User: The target is an HTH crp-type domain-containing protein.

Target sequence: MTSTITSLPGKNQLLAAMASAEWQQLEPDLMWEELRAGAVLHQVGTEVRHVYFPATATVSLVSSLEDGASSEVAVVGNEGMVGVCAFMGDTTALCEAIVQRPGMAYRMSTQAVLHHTRRSPAFMQKLLSYTQALFTHMAQSSACNRHHALDQQLCRWLLQHLDRQDSADMQITQERIASLLGVRREGVTNGALKLQKAGVIDYHRGHISILDREALESRTCECYSVVRRAYDKLACDHGISRHHPYRDIGHGQPALAGARRLLTA

Starting nanobody, numbered sequentially along the chain: QWQLVESGGGLVQAGGSLRLSCTASGFPVRDSVMGWYRQTAGNEREWVAFILRDGTTDYADSVKGRFTISRDNAKNTVYLQMNSLKPEDTAVYYCATVDKRKGNRMSWGQGTPVTVSS

The two are predicted to dock like this:
Amino acid sequence: MTSTITSLPGKNQLLAAMASAEWQQLEPDLMWEELRAGAVLHQVGTEVRHVYFPATATVSLVSSLEDGASSEVAVVGNEGMVGVCAFMGDTTALCEAIVQRPGMAYRMSTQAVLHHTRRSPAFMQKLLSYTQALFTHMAQSSACNRHHALDQQLCRWLLQHLDRQDSADMQITQERIASLLGVRREGVTNGALKLQKAGVIDYHRGHISILDREALESRTCECYSVVRRAYDKLACDHGISRHHPYRDIGHGQPALAGARRLLTA
Amino acid sequence: QWQLVESGGGLVQAGGSLRLSCTASGFPVRDSVMGWYRQTAGNEREWVAFILRDGTTDYADSVKGRFTISRDNAKNTVYLQMNSLKPEDTAVYYCATVDKRKGNRMSWGQGTPVTVSS
């Protein structure tokens, strides 16, 4: 039996995908970090000095224009990492990384990331496989934001964030959602009201409760499924169950006709 | 000097309840991330719950709905209320904090054993 002071196996899917010997090499360079809501982990144009592997926190990746307009290009939970540029040659942040849901994460210095990616092709390969899924997420966000109705974008946003937490409750304002979608607040207000009248959500003073996930899935566009499948394939290729401790409460049961996910021990 | 002292462990029948306490000295629990972990023989420590500085709590799936973490800032103490206990909850329970003096590595208490009999 080996005693460790920082072990939280299974709390981040990329780290959980590592073989035991690889985990032992990585673990001394991982530190716990509390991520507070609204904290900026990376600012555009600054050097990325640390990367983060979320355990329970959720981080929005946001691109901003000179006039202050912004859009969330991806969200990162325990399926991924924040700071992929650290191993891609230019450590300058291209977007802001802003903590959306407070929680814990593993933190690693950029220098340790570079060391381990050079030492271990297996570690590099897993990080690059995640990076490919993240590219799909960002590309699909761009298409969705340009071509799909706001009501569909709102449902996609809710589903993507719900997938990265274990509660059906979110602390967020309609103004913040509008900023993340890159739309006027009035559109989010109207879309949220439609969902509330339909019994899909309950909204109250910066708090959203998801009441009917299947309704969100039926109301959103194809982009949710495209992105979801990319992350599901990543998990499957790494031998990780799609179920993780903080995401399984947010997905409604599919219709009983044949859509089953196996839970693995 | 920072210390964490757990208490409240013991033997309990399945379906029963226990309340674990963790008294901190040397730092205020109100300004710290506090957590509970548990360990069975031959296994790694398993995360159970944490409470953030702003009061946000989170739990492992295996204990959600049965366990509640809380703190009493006046007593500088963190609690784990464990209800509907199962034999699978048998473990040594450790209080922990993210220790800024150690570069945000965890600092641990000595542990308090909990045995749940069927």
């Amino acid at each position: 039996m080996t005693s460790t002071i920082t072990s939280l196996p299974g709390k981040n899917q990329l780290l959980a995908a590592m073989a035991s010997a690889e985990w032992q090499q990585l673990e001394p360079d991982l530190m716990w970090e509390e991520l507070r809501a609204g904290a900026v982990l990376h600012q555009v144009g600054t050097e990325v000095r640390h990367v983060y592997f979320p355990a329970t926190a959720t981080v929005s990746l946001v691109s901003s224009l000179e006039d202050g307009a912004s859009s969330e290009v991806a969200v990162v939970g325990n399926e991924g990492m924040v700071g992929v540029c650290a191993f891609m040659g230019d450590t300058t942040a291209l977007c802001e990384a802003i903590v959306q849901r407070p929680g814990m994460a593993y933190r690693m210095s950029t220098q340790a990331v570079l060391h381990h990616t050079r030492r271990s092709p297996a570690f590099m390969q897993k990080l690059l496989s995640y990076t490919q899924a993240l590219f799909t997420h960002m590309a699909q966000s761009s298409a969705c934001n340009r071509h799909h109705a706001l009501d569909q974008q709102l449902c996609r946003w809710l589903l993507q964030h719900l997938d990265r937490q274990d509660s059906a409750d979110m602390q967020i304002t309609q103004e913040r959602i509008a900023s993340l979608l890159g739309v006027r607040r009035e559109g989010v207000t109207n879309g949220a009201l439609k969902l509330q009248k339909a019994g899909v959500i309950d909204y109250h003073r910066g708090h959203i409760s998801i009441l009917d996930r299947e309704a969100l899935e039926s109301r959103t566009c194809e982009c949710y499924s495209v992105v979801r499948r990319a992350y599901d394939k990543l998990a499957c290729d790494h031998g990780i169950s799609r179920h993780h401790p903080y995401r399984d409460i947010g997905h409604g049961q599919p219709a009983l006709a044949g859509a089953r996910r196996l839970l693995t021990a | 000097q920072w210390q964490l002292v757990e208490s409240g462990g013991g033997l309990v029948q399945a379906g029963g309840s226990l309340r674990l306490s963790c008294t901190a000295s040397g730092f205020p629990v109100r300004d710290s991330v506090m957590g509970w972990y548990r360990q069975t023989a031959g296994n790694e420590r398993e995360w159970v719950a944490f409470i953030l500085r702003d009061g946000t709590t989170d739990y492992a799936d295996s204990v959600k709905g049965r366990f509640t973490i809380s703190r009493d800032n006046a007593k500088n103490t963190v609690y784990l209320q464990m209800n509907s206990l199962k034999p699978e909850d048998t473990a040594v329970y450790y209080c922990a904090t993210v220790d800024k003096r150690k570069g945000n590595r965890m600092s641990w208490g000595q542990g308090t054993p909990v045995t749940v009999s069927s």

Expert: All structures and effects on binding described here are predicted by a model, not measured in a laboratory.

User: What does tryptophan in place of the binder's Phe50, in CDR2, do?

Expert: By the model, this mutant is about as likely to bind as the starting design, which remains the template, the best design so far. Phenylalanine rests against target Thr56 and Met104. The larger ring keeps Met104 and trades Thr56 for target Trp32, apparently an even exchange.

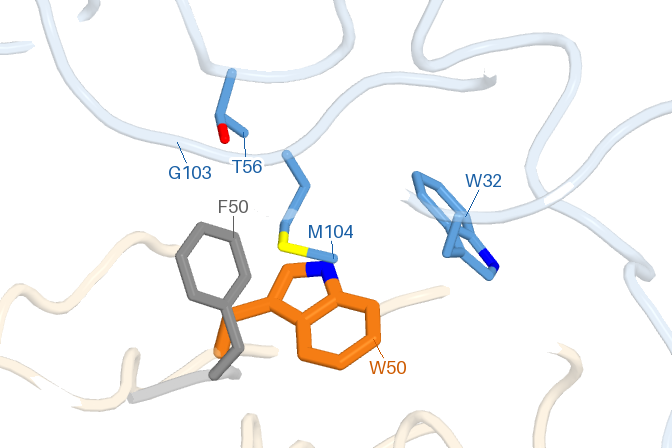
Tryptophan (orange) in place of Phe50 (gray), with target Trp32, Thr56, Gly103 and Met104 in blue. Here and below, any dashes link polar atoms that lie close in one sampled model; some don't hold up in repeat predictions, and the text doesn't count them.

User: And lysine in place of Asn104, in CDR3?

Expert: The model finds binding far less likely. Asn104 forms a backbone-to-backbone hydrogen bond with target Trp32 and also bonds to target Glu33. The lysine mutant cannot be placed reliably, so its contacts are unknown.

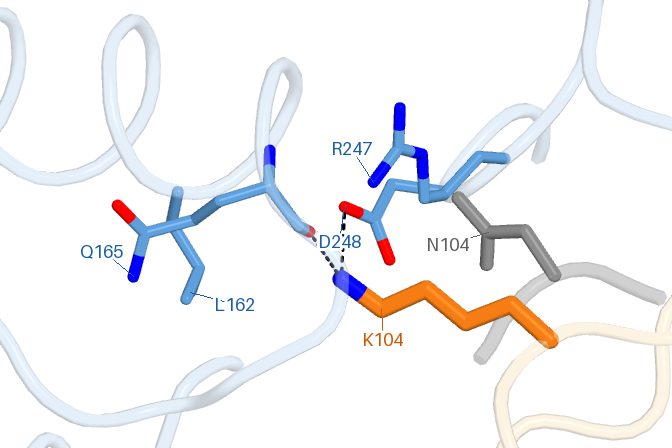
Lysine in place of Asn104, template overlaid, with target Leu162, Gln165, Arg247 and Asp248.

User: What about glutamine in place of Asp58, in CDR2?

Expert: This mutant is predicted to be far more likely to bind, and it becomes the template. Aspartate touches target Thr56 but puts a negative charge near target Asp166. Neutral glutamine keeps that Thr56 contact and hydrogen bonds to both Thr56 and the backbone of target Pro102.

The binder shifts, bringing its Trp47 against target Thr56 and its Tyr59 backbone into a hydrogen bond with target Asp166. Binder Asp61 moves clear of that acid, although binder Lys64 loses its salt bridge to it and Asn104 its bond to target Glu33. Reduced repulsion and the new bonds probably outweigh these losses.

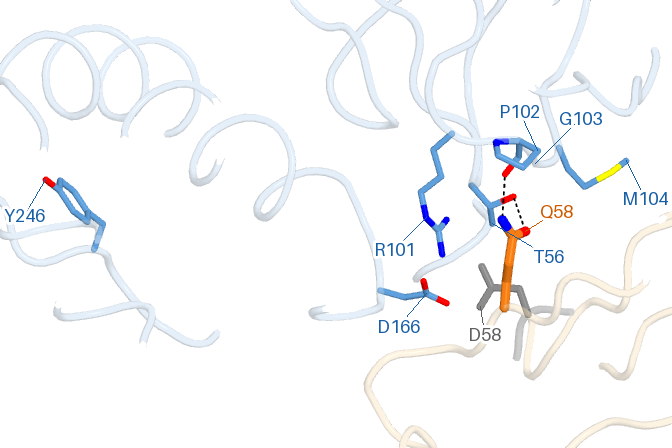
Glutamine in place of Asp58, with target residues including Thr56, Pro102 and Asp166.

User: How does tyrosine in place of Val33, in CDR1, fare?

Expert: It is far less likely to bind, by the model. Valine fits against target Glu34 and Met104, while the mutant has no dependable placement. The ring may be too large for that space.

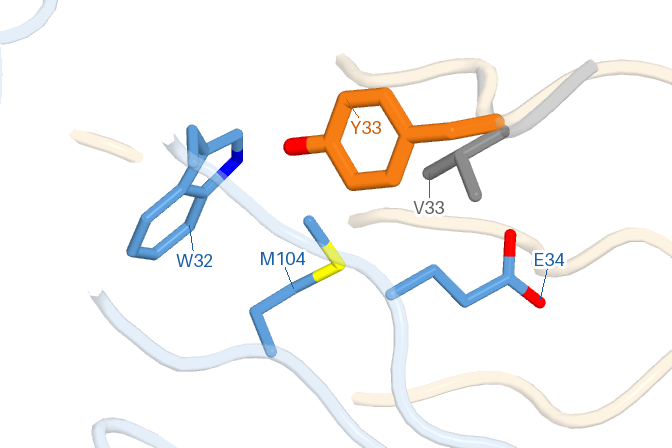
Tyrosine in place of Val33, template overlaid, with target Trp32, Glu34 and Met104.

User: And histidine in place of Leu52, in CDR2?

Expert: The predicted likelihood of binding falls sharply. Leucine lies across target Glu34, Pro102, Gly103 and Met104. With histidine the model settles on no trustworthy arrangement, perhaps because a flat, polar ring suits this patch poorly.

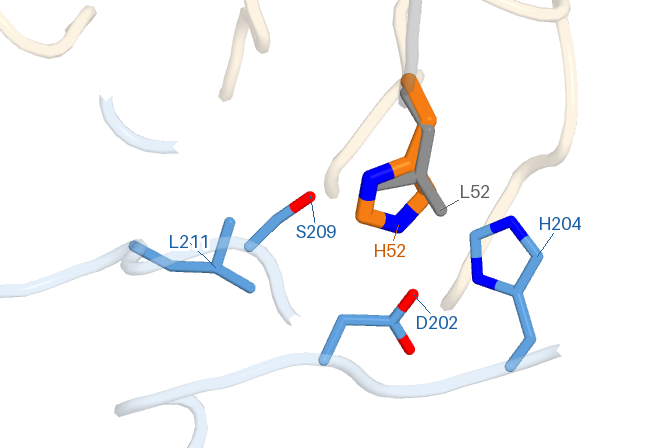
Histidine in place of Leu52, template overlaid, with target Asp202, His204, Ser209 and Leu211.

User: What happens with lysine in place of Arg105, in CDR3?

Expert: Binding becomes more likely in the model, and the template now carries Lys105 along with Gln58. Arginine forms a salt bridge with target Glu27 and a hydrogen bond to the backbone of target Pro28. Lysine keeps both and also bonds to the target backbone at Glu27 and Leu30, while binder Asn104 gains contact with target Met31. Lysine's compact charged tip seems to fit this cluster of carbonyl oxygens better.

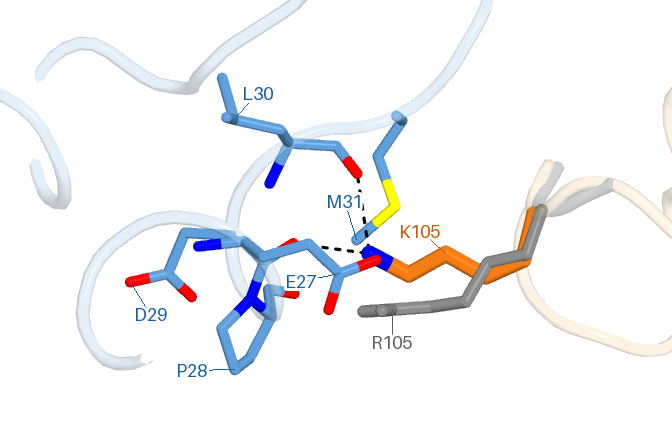
Lysine in place of Arg105, with target Glu27 through Met31.

User: And glycine in place of that Lys105?

Expert: The model makes this mutant far less likely to bind, so lysine stays. The salt bridge and lysine's hydrogen bonds vanish, and glycine only grazes target Trp32. The binder moves and its Asn104 loses its bonds to Trp32, suggesting that lysine helps anchor this stretch of the loop.

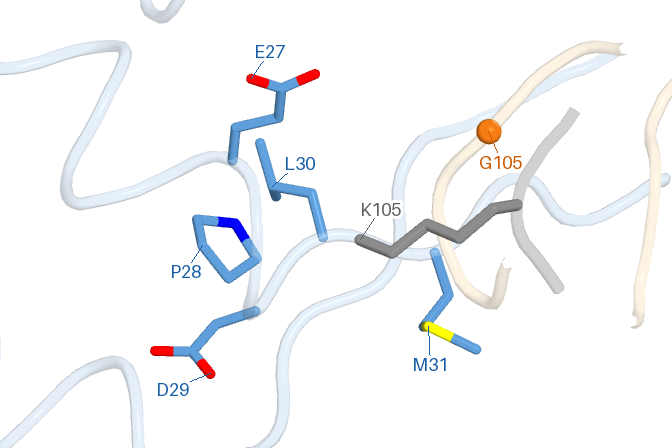
Glycine in place of Lys105, with target Glu27 through Met31.

User: What does threonine in place of Leu52 do?

Expert: It leaves the nanobody far less likely to bind, according to the model. Threonine retains target Glu34 but gives up Pro102, Gly103 and Met104, probably because it is shorter and more polar. As the binder shifts, its Trp47 and Phe50 come off target Thr56, and contact with target Met31 passes from Asn104 to Lys105.

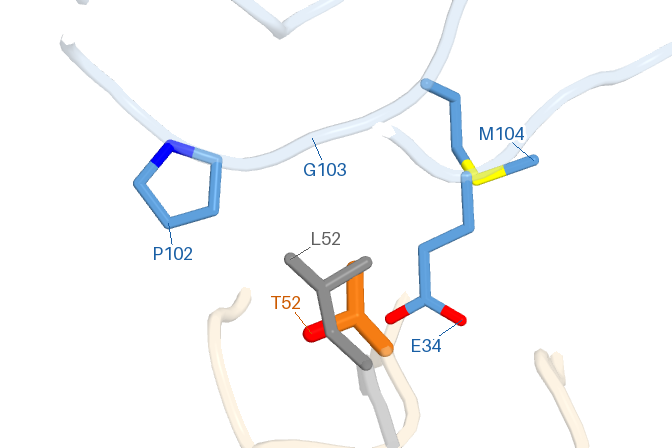
Threonine in place of Leu52, with target Glu34, Pro102, Gly103 and Met104.

User: How about alanine in place of Val33?

Expert: The modelled chance of binding is about the same, and the template keeps valine. Alanine loses target Glu34 but still meets Met104. Taken with the tyrosine mutant, this suggests that the position tolerates shrinking better than added bulk.

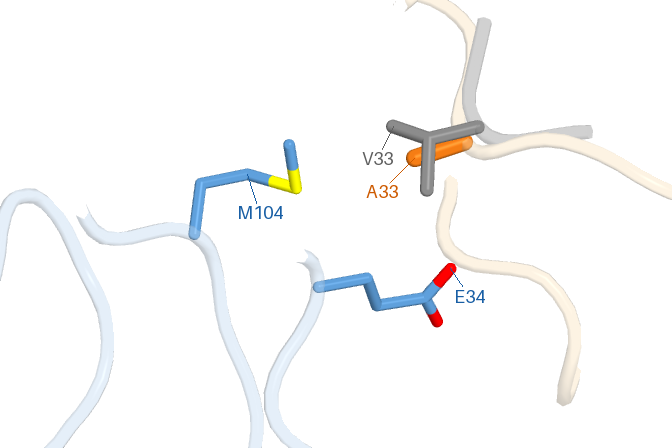
Alanine in place of Val33, with target Glu34 and Met104.

User: And phenylalanine in place of the binder's own Thr56, in CDR2?

Expert: Binding is predicted to be about as likely as before, so the template stands. Threonine has no consistent partner, whereas the ring reaches target Arg101 and Pro102, and binder Gln58 gains a bond to the backbone of target Thr56. The contacts do not explain why this brings no benefit.

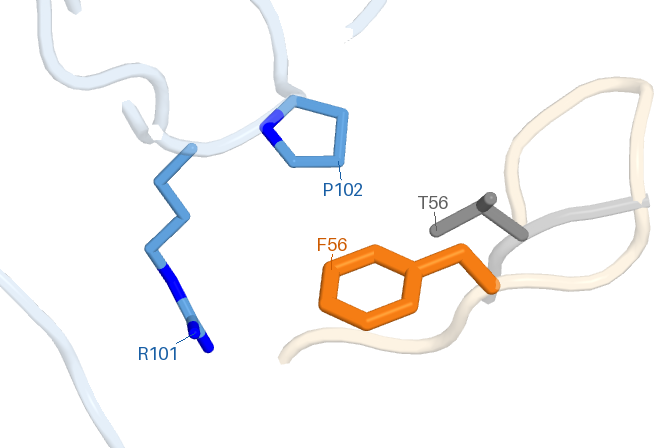
Phenylalanine in place of binder Thr56, with target Arg101 and Pro102.

User: What about phenylalanine in place of Tyr59, in CDR2?

Expert: The model sees little difference in how likely it is to bind, and tyrosine stays. Both residues bond to target Asp166 through their backbone, so the hydroxyl appears dispensable.

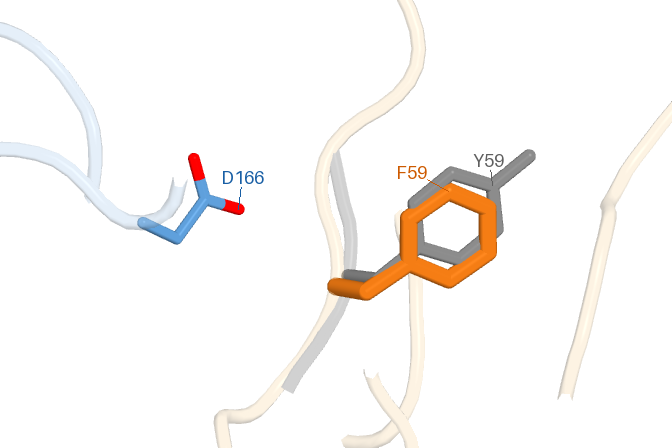
Phenylalanine in place of Tyr59, with target Asp166.

User: And phenylalanine in place of the binder's Gly103, in CDR3?

Expert: That mutant is less likely to bind, by the model. Either residue only brushes target Met31, though the binder shifts and its Phe50 picks up target Trp32. These contacts offer no clear cause; the loop may need glycine's flexibility.

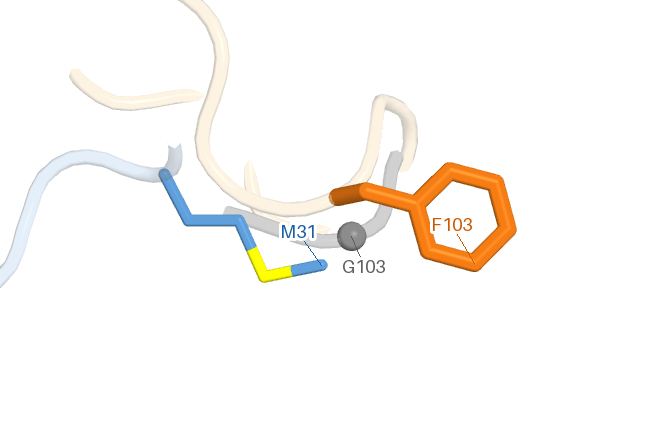
Phenylalanine in place of binder Gly103, with target Met31.

User: How does phenylalanine in place of Asn104 turn out?

Expert: Binding is far less likely in the prediction. In the template, asparagine lies against target Met31 and bonds to the backbone of target Trp32 through both its backbone and its side chain. Phenylalanine, like lysine, yields no reliable placement, so a small polar amide may be needed to hold that pairing.

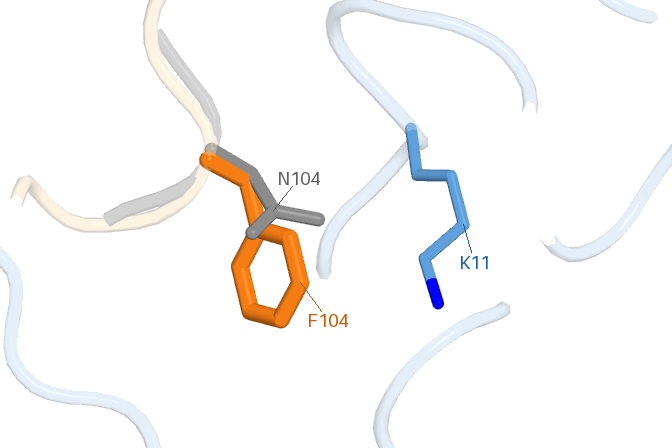
Phenylalanine in place of Asn104, template overlaid, with target Lys11.

User: What about leucine in place of Phe50?

Expert: The model rates it far less likely to bind. Leucine scarcely reaches target Thr56 and Met104, where the ring sits in the template. Binder Tyr37 gains contact with target Leu8, but Lys105 loses its bond to target Pro28. Since tryptophan is tolerated, the position seems to need a large aromatic side chain.

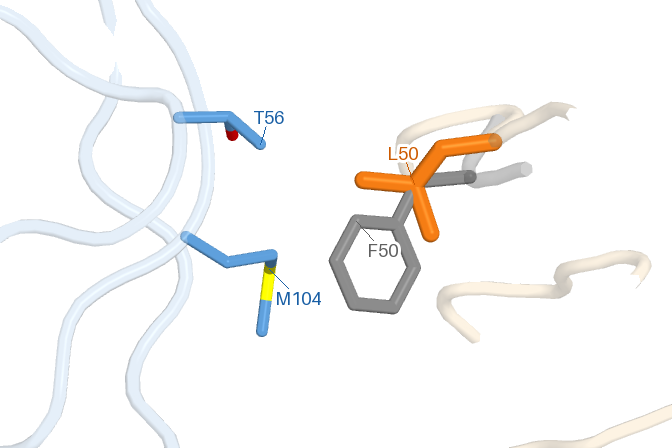
Leucine in place of Phe50, with target Thr56 and Met104.

User: And threonine in place of both the binder's Pro28, in CDR1, and Arg53, in CDR2?

Expert: Together these mutations make binding more likely, by the model, and both enter the template. Binder position 28 has no steady contact either way. Arg53 forms a salt bridge with target Glu34 but sits near the like charge of target Arg36. Threonine gives up the bridge, keeps the backbone bond and packing with Glu34, and hydrogen bonds to both residues. That plausibly helps, but neither mutation appears alone, so the credit cannot be assigned.

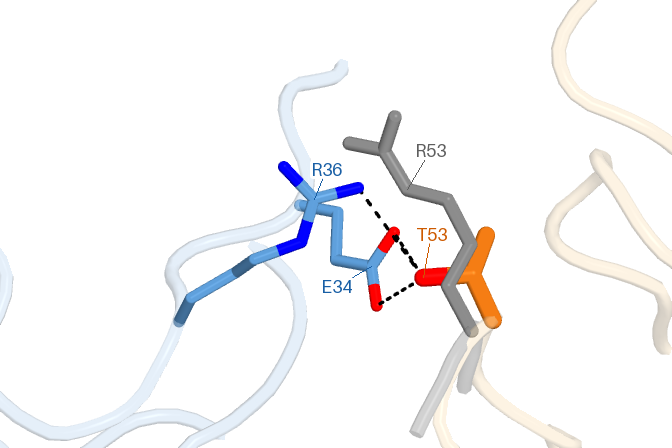
Threonine in place of Arg53, with target Glu34 and Arg36.

User: What does phenylalanine in place of Leu52 do?

Expert: The mutant is predicted to be less likely to bind, so leucine stays. The ring keeps target Gly103 and Met104 but swaps Pro102 for Glu34, and the binder shifts, its Lys64 bonding to target Ser167. Histidine and threonine cost more, which suggests that hydrophobic character matters here and that leucine's shape fits best.

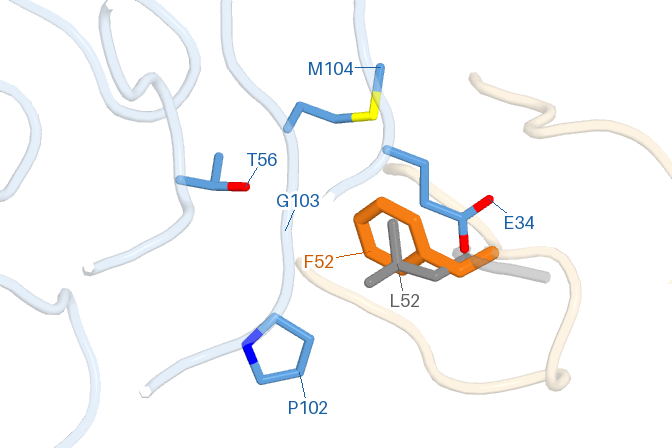
Phenylalanine in place of Leu52, with target Glu34, Thr56, Pro102, Gly103 and Met104.

User: Which design ranks highest overall?

Expert: The one carrying Thr28, Thr53, Gln58 and Lys105. By the model, it is far more likely to bind than the starting nanobody, and its interface is predicted with confidence.

Its sequence: QWQLVESGGGLVQAGGSLRLSCTASGFTVRDSVMGWYRQTAGNEREWVAFILTDGTTQYADSVKGRFTISRDNAKNTVYLQMNSLKPEDTAVYYCATVDKRKGNKMSWGQGTPVTVSS

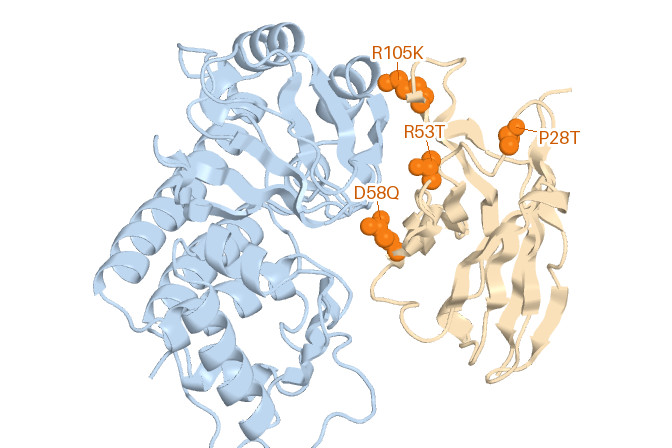
The whole complex, with the target pale blue, the binder pale orange and side chains that differ from the start as orange spheres.

User: What does this target want from a binder?

Expert: The predictions favor hydrophobic packing around target Met104, supplied by an aromatic ring at binder position 50, leucine at 52 and a small side chain at 33. Beside it, they favor neutral hydrogen bonding groups: glutamine at 58 for target Thr56 and Pro102 and, less certainly, threonine at 53 for target Glu34 and Arg36. In CDR3, they favor Asn104 paired with the backbone of target Trp32, and Lys105 reaching target Glu27 and the nearby carbonyls.

They weigh against a negative charge at binder position 58, a bulky ring at 33 or 103, leucine at 50, polar or aromatic replacements at 52, long or bulky side chains at 104, and removing the charged side chain at 105.